# Editing a nanobody against Alistipes adenylate kinase

The nanobody covers a patch of helices and connecting loops on Alistipes adenylate kinase, where hydrophobic side chains lie among charged ones and stretches of exposed backbone.

Target sequence: MINIVLFGAPGCGKGTQAQRLKEHYGIDHVSTGEVIRDEIRRGTELGRSMEQYIREGRLAPDEIVIGMIANYVAGHKEAKGCIFDGFPRTTVQAEEFDRILAGHGLKVDIMVDIHVPEEELVKRILLRGKDSGRADDASEEVIRGRLDVYRKQTAVVADYYASQNKYASVDGVGTMDEVFGRIAAVIDGLK

Starting nanobody: EVQLVESGGGLVQPGGSLRLSCTASGMLGLIIEMGWYRQAPGNQRELAATITSSGSTNYADSVKGRFTISRDKNTVYLQMNSLKPEDTAVYYCHLDLEVSRGFSVDYWGQGTQVTVSS

In silico complex, binder last:
């Protein structure tokens, strides 16, 4: 079983790579937005709690989101592992996530951080929005702001996993196959 | 329960105007972005316009200069001027809501039909 924290700035091709990793290693892709939406839709105890915070205009505590992800992992026993996309985002979340995984006899094996230079990301995001009608990434200023938030959040999580010798930065410039090969080399290097 | 209720769609002649509105209920604050997406028959859903919590706007090239998005609290508006037959579509309201530190969930309305024909 291999559990991967996958990071990449908006526009880096993370979703495509996650799908290829899922198919290649037989591991499951955990989208936090989908997990949260599903818990709310199903009316679970955690889902109802989350909905209460939403109604009140309050941010739910990390424990609710972490508990939802833990329930998802526990419910997907047939997978050879998981890719965690967009989680954890803070050191506190990472520490709590490690504790919950350990309670299930699981661990994060590696954080893979797909690196693309900012100027290339801005170019990709602007071009993508123009072609697809998916122009939710607006002006260059808005895009750069999103990238800045991403970098600040990623840096703290990267430091956390690097301190455990569980961090790898992967060059995200190249063809989809070239980038996949770099990610796979990192994963295949694990025991 | 978070709900998005659209209004303002209808039939209009080319060159006409419509104003769409969408109100989010079942939640308070913490909006990251609201906007309008549209889907013509046989096509994929595409962005028309969005507005962030800070007031930054984004428009599809096909509507720039003709559509104006604005927001007042939980209500987002789309002023559509100089309408063309190509603007005919179901317009869906979209909300991106922060629910925990660093996590969001998005919601969609049921859609409102806009038809531009002579």
């Amino acid at each position: 079983m291999i559990n991967i924290v996958l990071f990449g700035a908006p526009g880096c091709g993370k979703g495509t790579q996650a799908q290829r990793l899922k198919e290649h290693y037989g591991i499951d892709h955990v989208s936090t937005g989908e997990v949260i939406r599903d818990e709310i839709r199903r009316g679970t105890e955690l889902g109802r709690s989350m909905e209460q915070y939403i109604r009140e205009g309050r941010l739910a505590p990390d424990e609710i989101v972490i508990g939802m992800i833990a329930n998802y992992v526990a419910g997907h026993k047939e997978a050879k592992g998981c890719i965690f996309d967009g989680f954890p985002r803070t050191t506190v979340q990472a520490e709590e996530f490690d504790r919950i995984l350990a309670g299930h006899g699981l661990k994060v094996d590696i954080m893979v951080d797909i690196h693309v230079p900012e100027e290339e990301l801005v170019k990709r995001i602007l071009l993508r929005g123009k072609d697809s009608g998916r122009a939710d990434d607006a002006s260059e200023e808005v895009i750069r702001g999103r990238l800045d938030v991403y970098r600040k959040q990623t840096a703290v999580v990267a430091d956390y996993y690097a301190s455990q010798n569980k961090y790898a930065s992967v060059d995200g410039v190249g063809t989809m196959d070239e980038v996949f090969g770099r990610i796979a080399a990192v994963i295949d290097g694990l025991k | 329960e978070v709900q998005l209720v659209e209004s303002g769609g209808g039939l209009v002649q080319p060159g006409g105007s419509l104003r769409l509105s969408c109100t989010a209920s079942g939640m308070l604050g913490l909006i990251i972005e609201m906007g309008w997406y549209r889907q013509a028959p046989g096509n994929q859903r595409e962005l028309a316009a969005t507005i962030t919590s800070s007031g930054s706007t984004n428009y599809a090239d096909s509507v720039k200069g003709r559509f104006t998005i604005s927001r007042d609290k939980n209500t987002v508006y789309l002023q559509m001027n100089s309408l063309k037959p190509e603007d005919t579509a179901v317009y869906y309201c979209h909300l991106d809501l922060e629910v925990s530190r660093g996590f969001s969930v998005d919601y969609w309305g049921q859609g409102t039909q806009v038809t531009v024909s002579s």

Every structure and outcome here is a computed prediction, with no experiment behind it. Numbering runs sequentially along each chain rather than by an antibody scheme. Each step edits the reference, meaning the best nanobody so far.

## p.Val99Phe/p.Asp106Glu

Set against the reference, p.Val99Phe/p.Asp106Glu is predicted to bind far worse. In CDR3, Val99 rests against target Met50 and Ile54 and pairs backbones with Ala60, while Asp106 forms a salt bridge to target Arg37. The variant cannot be placed reliably. Phenylalanine may be too bulky, but either edit could be responsible, and both are dropped.

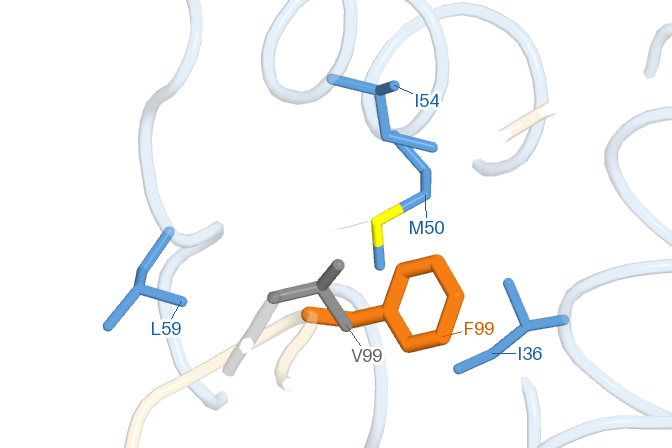
The p.Val99Phe site, with the old side chain gray, the new one orange, and target Ile36, Met50, Ile54 and Leu59 blue. In every panel, a dashed line is a polar contact in that particular model; the text counts only contacts that most of the models share.

## p.Leu30Lys/p.Arg101Lys

The p.Leu30Lys/p.Arg101Lys pair is worth a look, because it hardly moves predicted binding. CDR1 position 30 lets go of target Gly57, Arg58 and Leu59, and CDR3 position 101 loses its backbone hydrogen bond to target Gln93. The nanobody shifts, and the contacts don't explain why these losses are tolerated. The reference stays.

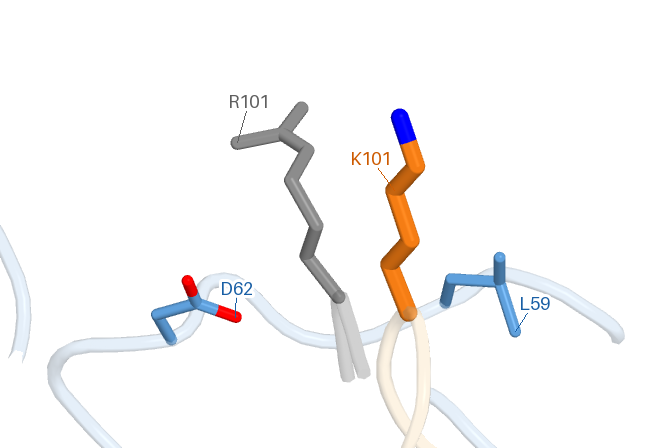
The p.Arg101Lys site beside target Leu59 and Asp62.

## p.Ser54Asp

The p.Ser54Asp mutant should bind much as the reference does. Although the pose moves, neither residue at this CDR2 position keeps contact with the target, which probably makes the added charge harmless. It is not kept.

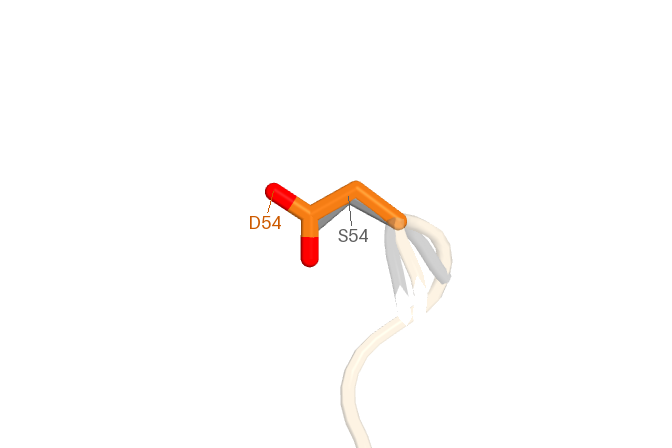
The p.Ser54Asp site, with the old binder laid onto the new pose and no target residue near enough to draw.

## p.Ser100Thr

I'd call p.Ser100Thr a heavy loser for predicted binding. Ser100 in CDR3 hydrogen-bonds to the backbone of target Ala60, whereas threonine lies against Ala60 and Val65 without that bond. In this loop, the cost may come from a hydroxyl left without a target partner. Serine stays.

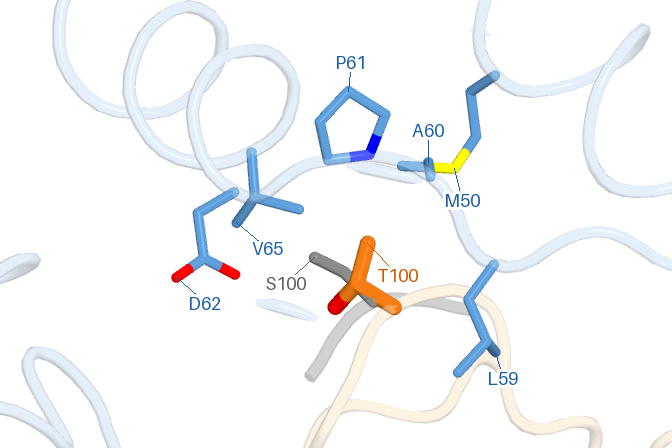
The p.Ser100Thr site among target Ala60, Pro61, Asp62 and Val65.

## p.Arg101Pro

Introducing p.Arg101Pro is expected to leave binding intact. The backbone bond to target Gln93 gives way to proline packing against Leu59, and binder Leu28 picks up target Arg55. The trade looks even, suggesting that the arginine is dispensable, but the reference stands.

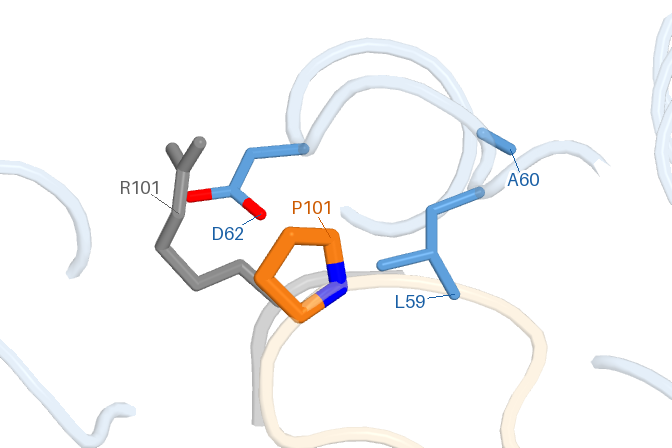
The p.Arg101Pro site near target Leu59, Ala60 and Asp62.

## p.Val105Leu

With p.Val105Leu, the complex is predicted to form about as readily. Val105 in CDR3 leans on target Ile36 and Arg37, and leucine also reaches Gly33 on the same helix. The extra bulk seems to fit without helping, so valine remains.

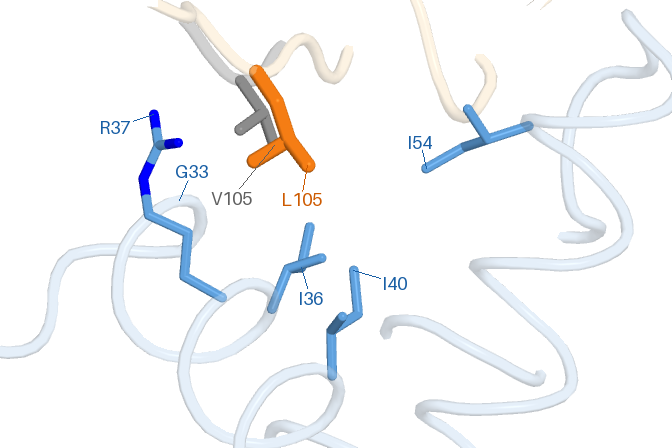
The p.Val105Leu site with target Gly33, Ile36 and Arg37.

## p.Leu28Ser/p.Glu98Arg

Compared with the reference, p.Leu28Ser/p.Glu98Arg is predicted to bind better, and both edits are carried forward. Ser28 in CDR1 keeps the backbone bond to target Ile54 but gives up Glu56. Arg98 in CDR3 touches target Leu59, as glutamate did.

Further along, binder Ser100, Gly102 and Phe103 all engage target Asp62, while Ser100 loses its bond to target Ala60. This settling around Asp62 may explain the gain, though I can't credit either edit alone.

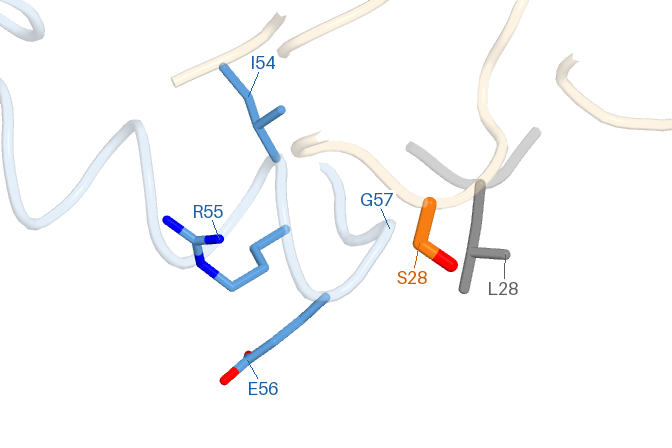
The p.Leu28Ser site beside target Ile54, Arg55, Glu56 and Gly57.

## p.Ser100Gly/p.Gly102Arg

The p.Ser100Gly/p.Gly102Arg pair deserves a look, because it severely impairs modelled binding. Both CDR3 positions lose their hydrogen bonds to target Asp62, and the arginine only grazes that carboxylate despite its opposite charge. New contacts from binder Met27 and Leu97 to target Ile54 apparently cannot compensate. Neither edit is kept.

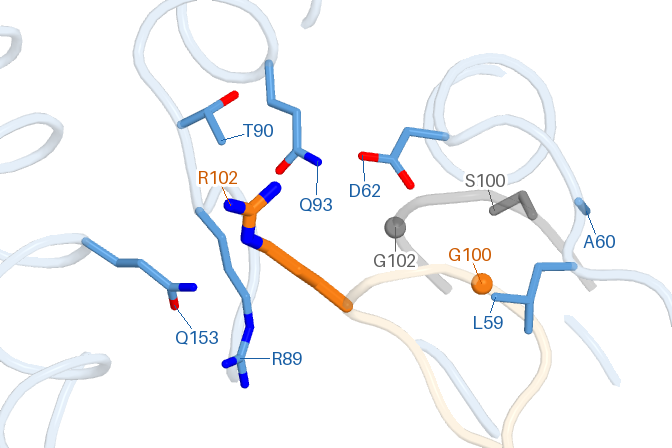
The p.Ser100Gly/p.Gly102Arg sites with target Ala60, Asp62, Arg89 and Thr90.

## p.Leu30Val/p.Phe103Tyr

The p.Leu30Val/p.Phe103Tyr mutant is expected to bind far less avidly than the reference. Tyr103 in CDR3 gains a hydrogen bond to target Gln93, but the shorter Val30 loses target Gly57, Arg58 and Leu59. The nanobody also moves, and its Ser100 comes off target Ala60. This step cannot separate the two edits, and both are dropped.

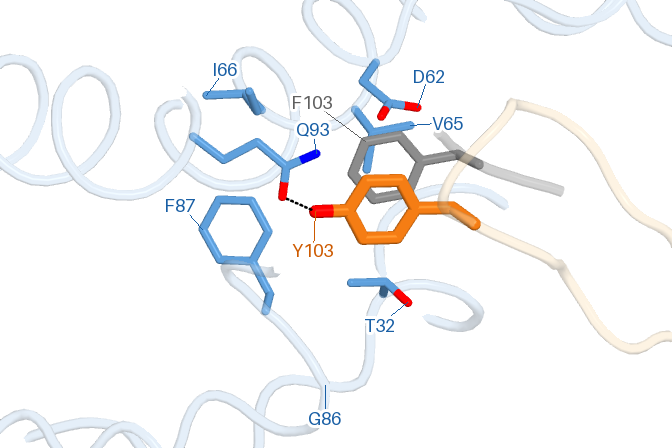
The p.Phe103Tyr site among target Thr32, Val65, Phe87 and Gln93.

## p.Val99Ile/p.Arg101Pro

I'd call p.Val99Ile/p.Arg101Pro neutral for predicted binding. Isoleucine keeps valine's contacts and adds target Ile36, while position 101 only brushes the target before and after. Binder Phe103 gains target Ile69, but Ser100 loses its packing against target Ala60. These small changes may cancel, and the reference stays.

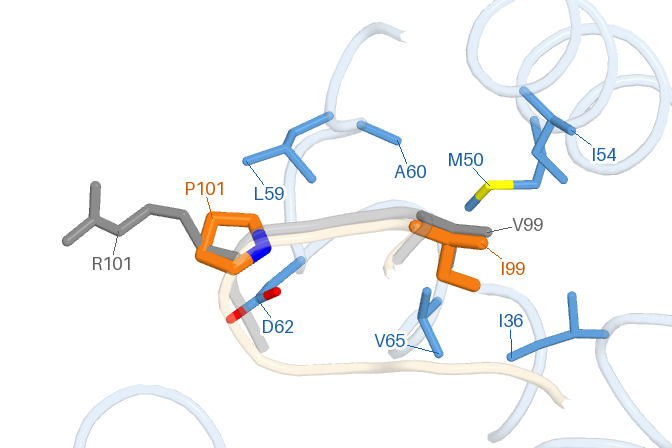
The p.Val99Ile/p.Arg101Pro sites with target Ile36, Met50, Ile54 and Leu59.

## p.Leu30Asn/p.Ser100Asp

Introducing p.Leu30Asn/p.Ser100Asp is predicted to lower binding sharply. Asn30 trades leucine's packing for a hydrogen bond to the backbone of target Gly57. Asp100 puts a negative charge beside target Asp62, from which binder Gly102 and Phe103 disengage. Repulsion is a plausible contributor, and the pair is discarded.

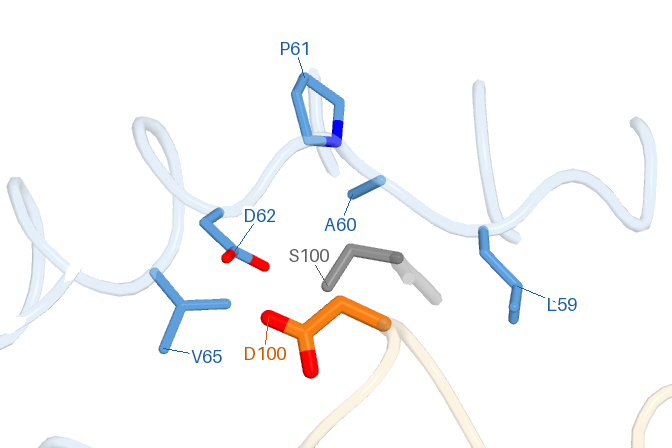
The p.Ser100Asp site near target Ala60, Pro61 and Asp62.

## p.Ser100Thr/p.Gly102His

With p.Ser100Thr/p.Gly102His, the modelled complex forms more readily, and this becomes the reference. Thr100 keeps the hydrogen bond to target Asp62 and adds packing against Pro61. His102 bonds to target Asp62 through both backbone and side chain, makes a backbone bond to Arg89, and lies against Arg89 and Thr90.

Threonine fares badly in the starting design, but here its hydroxyl has a partner. That context may matter, or histidine may supply the whole gain.

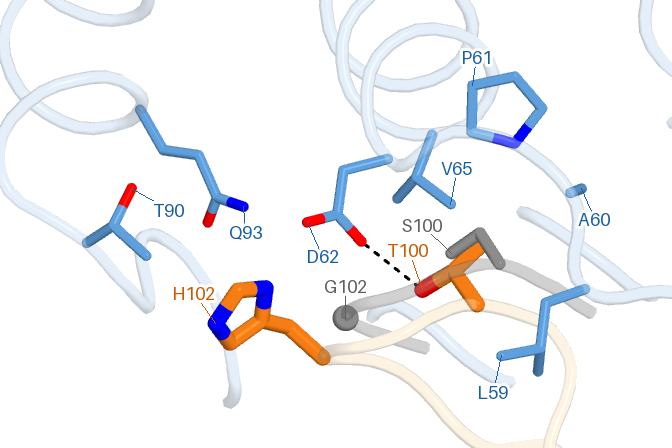
The p.Ser100Thr/p.Gly102His sites with target Pro61, Asp62 and Thr90.

## p.Phe103Tyr

Weighed against the reference, p.Phe103Tyr is predicted to bind better, and it is kept. The ring holds its place among target Thr32, Asp62, Val65, Phe87, Arg89 and Gln93, and adds hydrogen bonds to Gln93 and the Arg89 backbone. Binder Val105 also gains target Gly33.

A partly hydrophobic pocket with polar partners seems well suited to tyrosine. Its earlier setback may therefore reflect the accompanying Val30 or the different CDR3 around it.

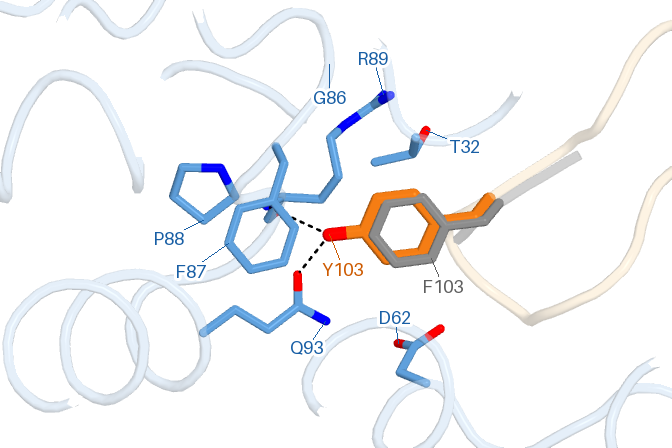
The p.Phe103Tyr site among target Thr32, Phe87, Arg89 and Gln93.

## p.Thr100Leu/p.Ser104Asn

The p.Thr100Leu/p.Ser104Asn pair merits a look, because it greatly weakens predicted binding. Leucine has no hydroxyl for target Asp62 and lies against Met50, Ala60 and Val65. The pose changes, loosening the hold of binder His102 and Tyr103. Position 104 in CDR3 has little contact either way, so I suspect the leucine, though it is not tested alone. Both are dropped.

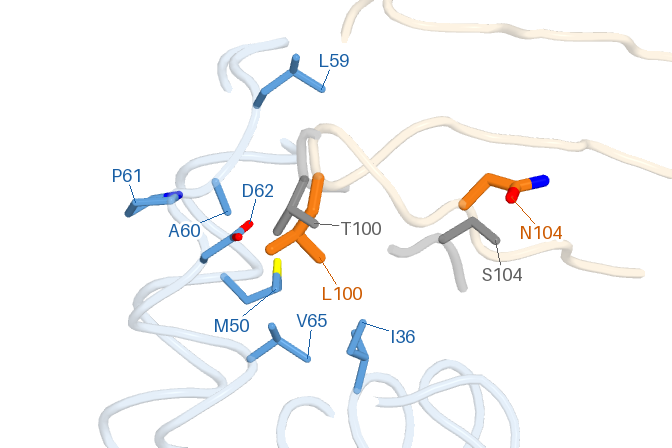
The p.Thr100Leu/p.Ser104Asn sites with target Met50, Ala60, Asp62 and Val65.

## p.Tyr59Asn/p.Tyr103Leu

The p.Tyr59Asn/p.Tyr103Leu mutant is expected to bind much less avidly than the reference. Tyr59 in CDR2 has only a glancing contact with target Arg128 to lose. Leu103, however, forfeits tyrosine's hydrogen bonds and touches only target Val65. An underfilled pocket is the likelier cause, and the reference stands.

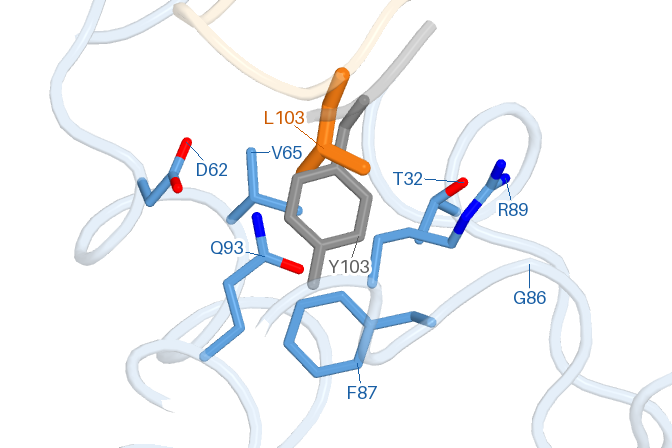
The p.Tyr103Leu site among target Val65, Phe87, Arg89 and Gln93.

## p.Ser28Val/p.Leu97Ser

I'd call p.Ser28Val/p.Leu97Ser a loser by a wide margin for predicted binding. Position 28 loses its backbone bonds to target Ile54 and Gly57, and CDR3 position 97 no longer covers Ile54. The nanobody shifts, pulling its Leu30 off target Gly57 and Arg58. A new salt bridge from binder Glu33 to target Arg146 seems poor compensation, and neither edit survives.

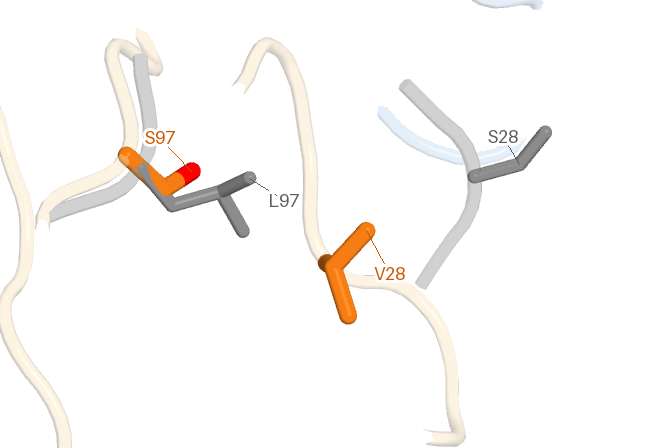
The p.Ser28Val/p.Leu97Ser sites, with the old binder laid onto the new pose and no target residue near enough to draw.

## p.Val105Ala

Introducing p.Val105Ala is expected to lower binding. Alanine still touches target Ile36 but falls short of Gly33 and Arg37. Since leucine is tolerated earlier, this helix appears to want at least a valine's worth of hydrophobic surface. Valine stays.

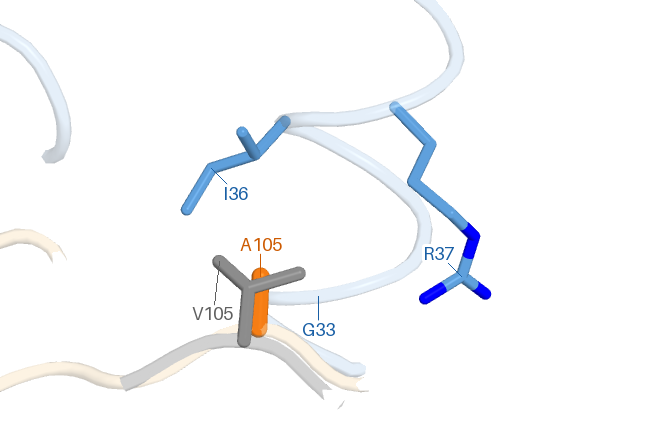
The p.Val105Ala site with target Gly33, Ile36 and Arg37.

## p.Ser28Leu/p.His102Asp

With p.Ser28Leu/p.His102Asp, the complex is predicted to form far less readily. Asp102 bonds to target Gln93 but brings like charge close to Asp62. The pose moves, position 28 loses its backbone bonds, Leu30 slips off target Gly57 and Arg58, and binder Tyr103 loses its bond to target Arg89. Leu28 does pair with the target in the starting design, so I suspect the aspartate, without proof. The pair is rejected.

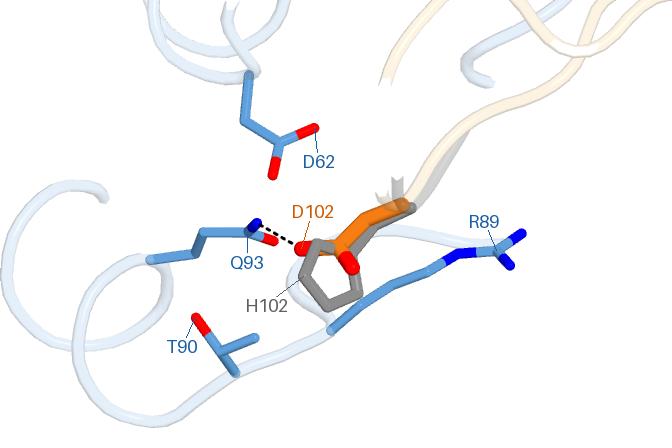
The p.His102Asp site near target Asp62, Arg89, Thr90 and Gln93.

## The design with p.Leu28Ser/p.Glu98Arg/p.Ser100Thr/p.Gly102His/p.Phe103Tyr

The best design carries these five edits. It is predicted to bind far better than the start, and its interface is modelled with confidence.

Final sequence: EVQLVESGGGLVQPGGSLRLSCTASGMSGLIIEMGWYRQAPGNQRELAATITSSGSTNYADSVKGRFTISRDKNTVYLQMNSLKPEDTAVYYCHLDLRVTRHYSVDYWGQGTQVTVSS

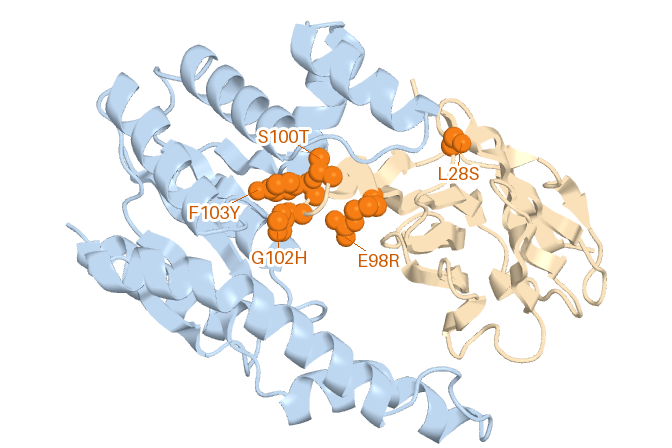
The whole final complex, with the target pale blue, the binder pale orange and the side chains that differ from the start as orange spheres.

## What this target wants

The predictions favor a CDR3 that surrounds target Asp62 with hydrogen-bond donors: serine or threonine at binder position 100, provided the hydroxyl finds a partner, and histidine at 102. At 103 they favor tyrosine, the only gain isolated by a single edit, packed against target Val65 and Phe87 and bonded to Arg89 and Gln93.

Around that core, they favor medium aliphatic side chains: valine or isoleucine at binder 99 against target Met50 and Ile54, and valine or leucine at binder 105 against target Ile36 and Arg37. The best design also keeps Ser28, Leu30 and Leu97 along the target's Ile54 to Leu59 stretch, and Asp106 paired with target Arg37. Binder positions 54 and 101 look permissive.

The predictions argue against alanine at 105. From paired edits, and so less certainly, they also disfavor aspartate at 100 or 102, glycine or leucine at 100, phenylalanine at 99, and losing the aromatic ring at 103.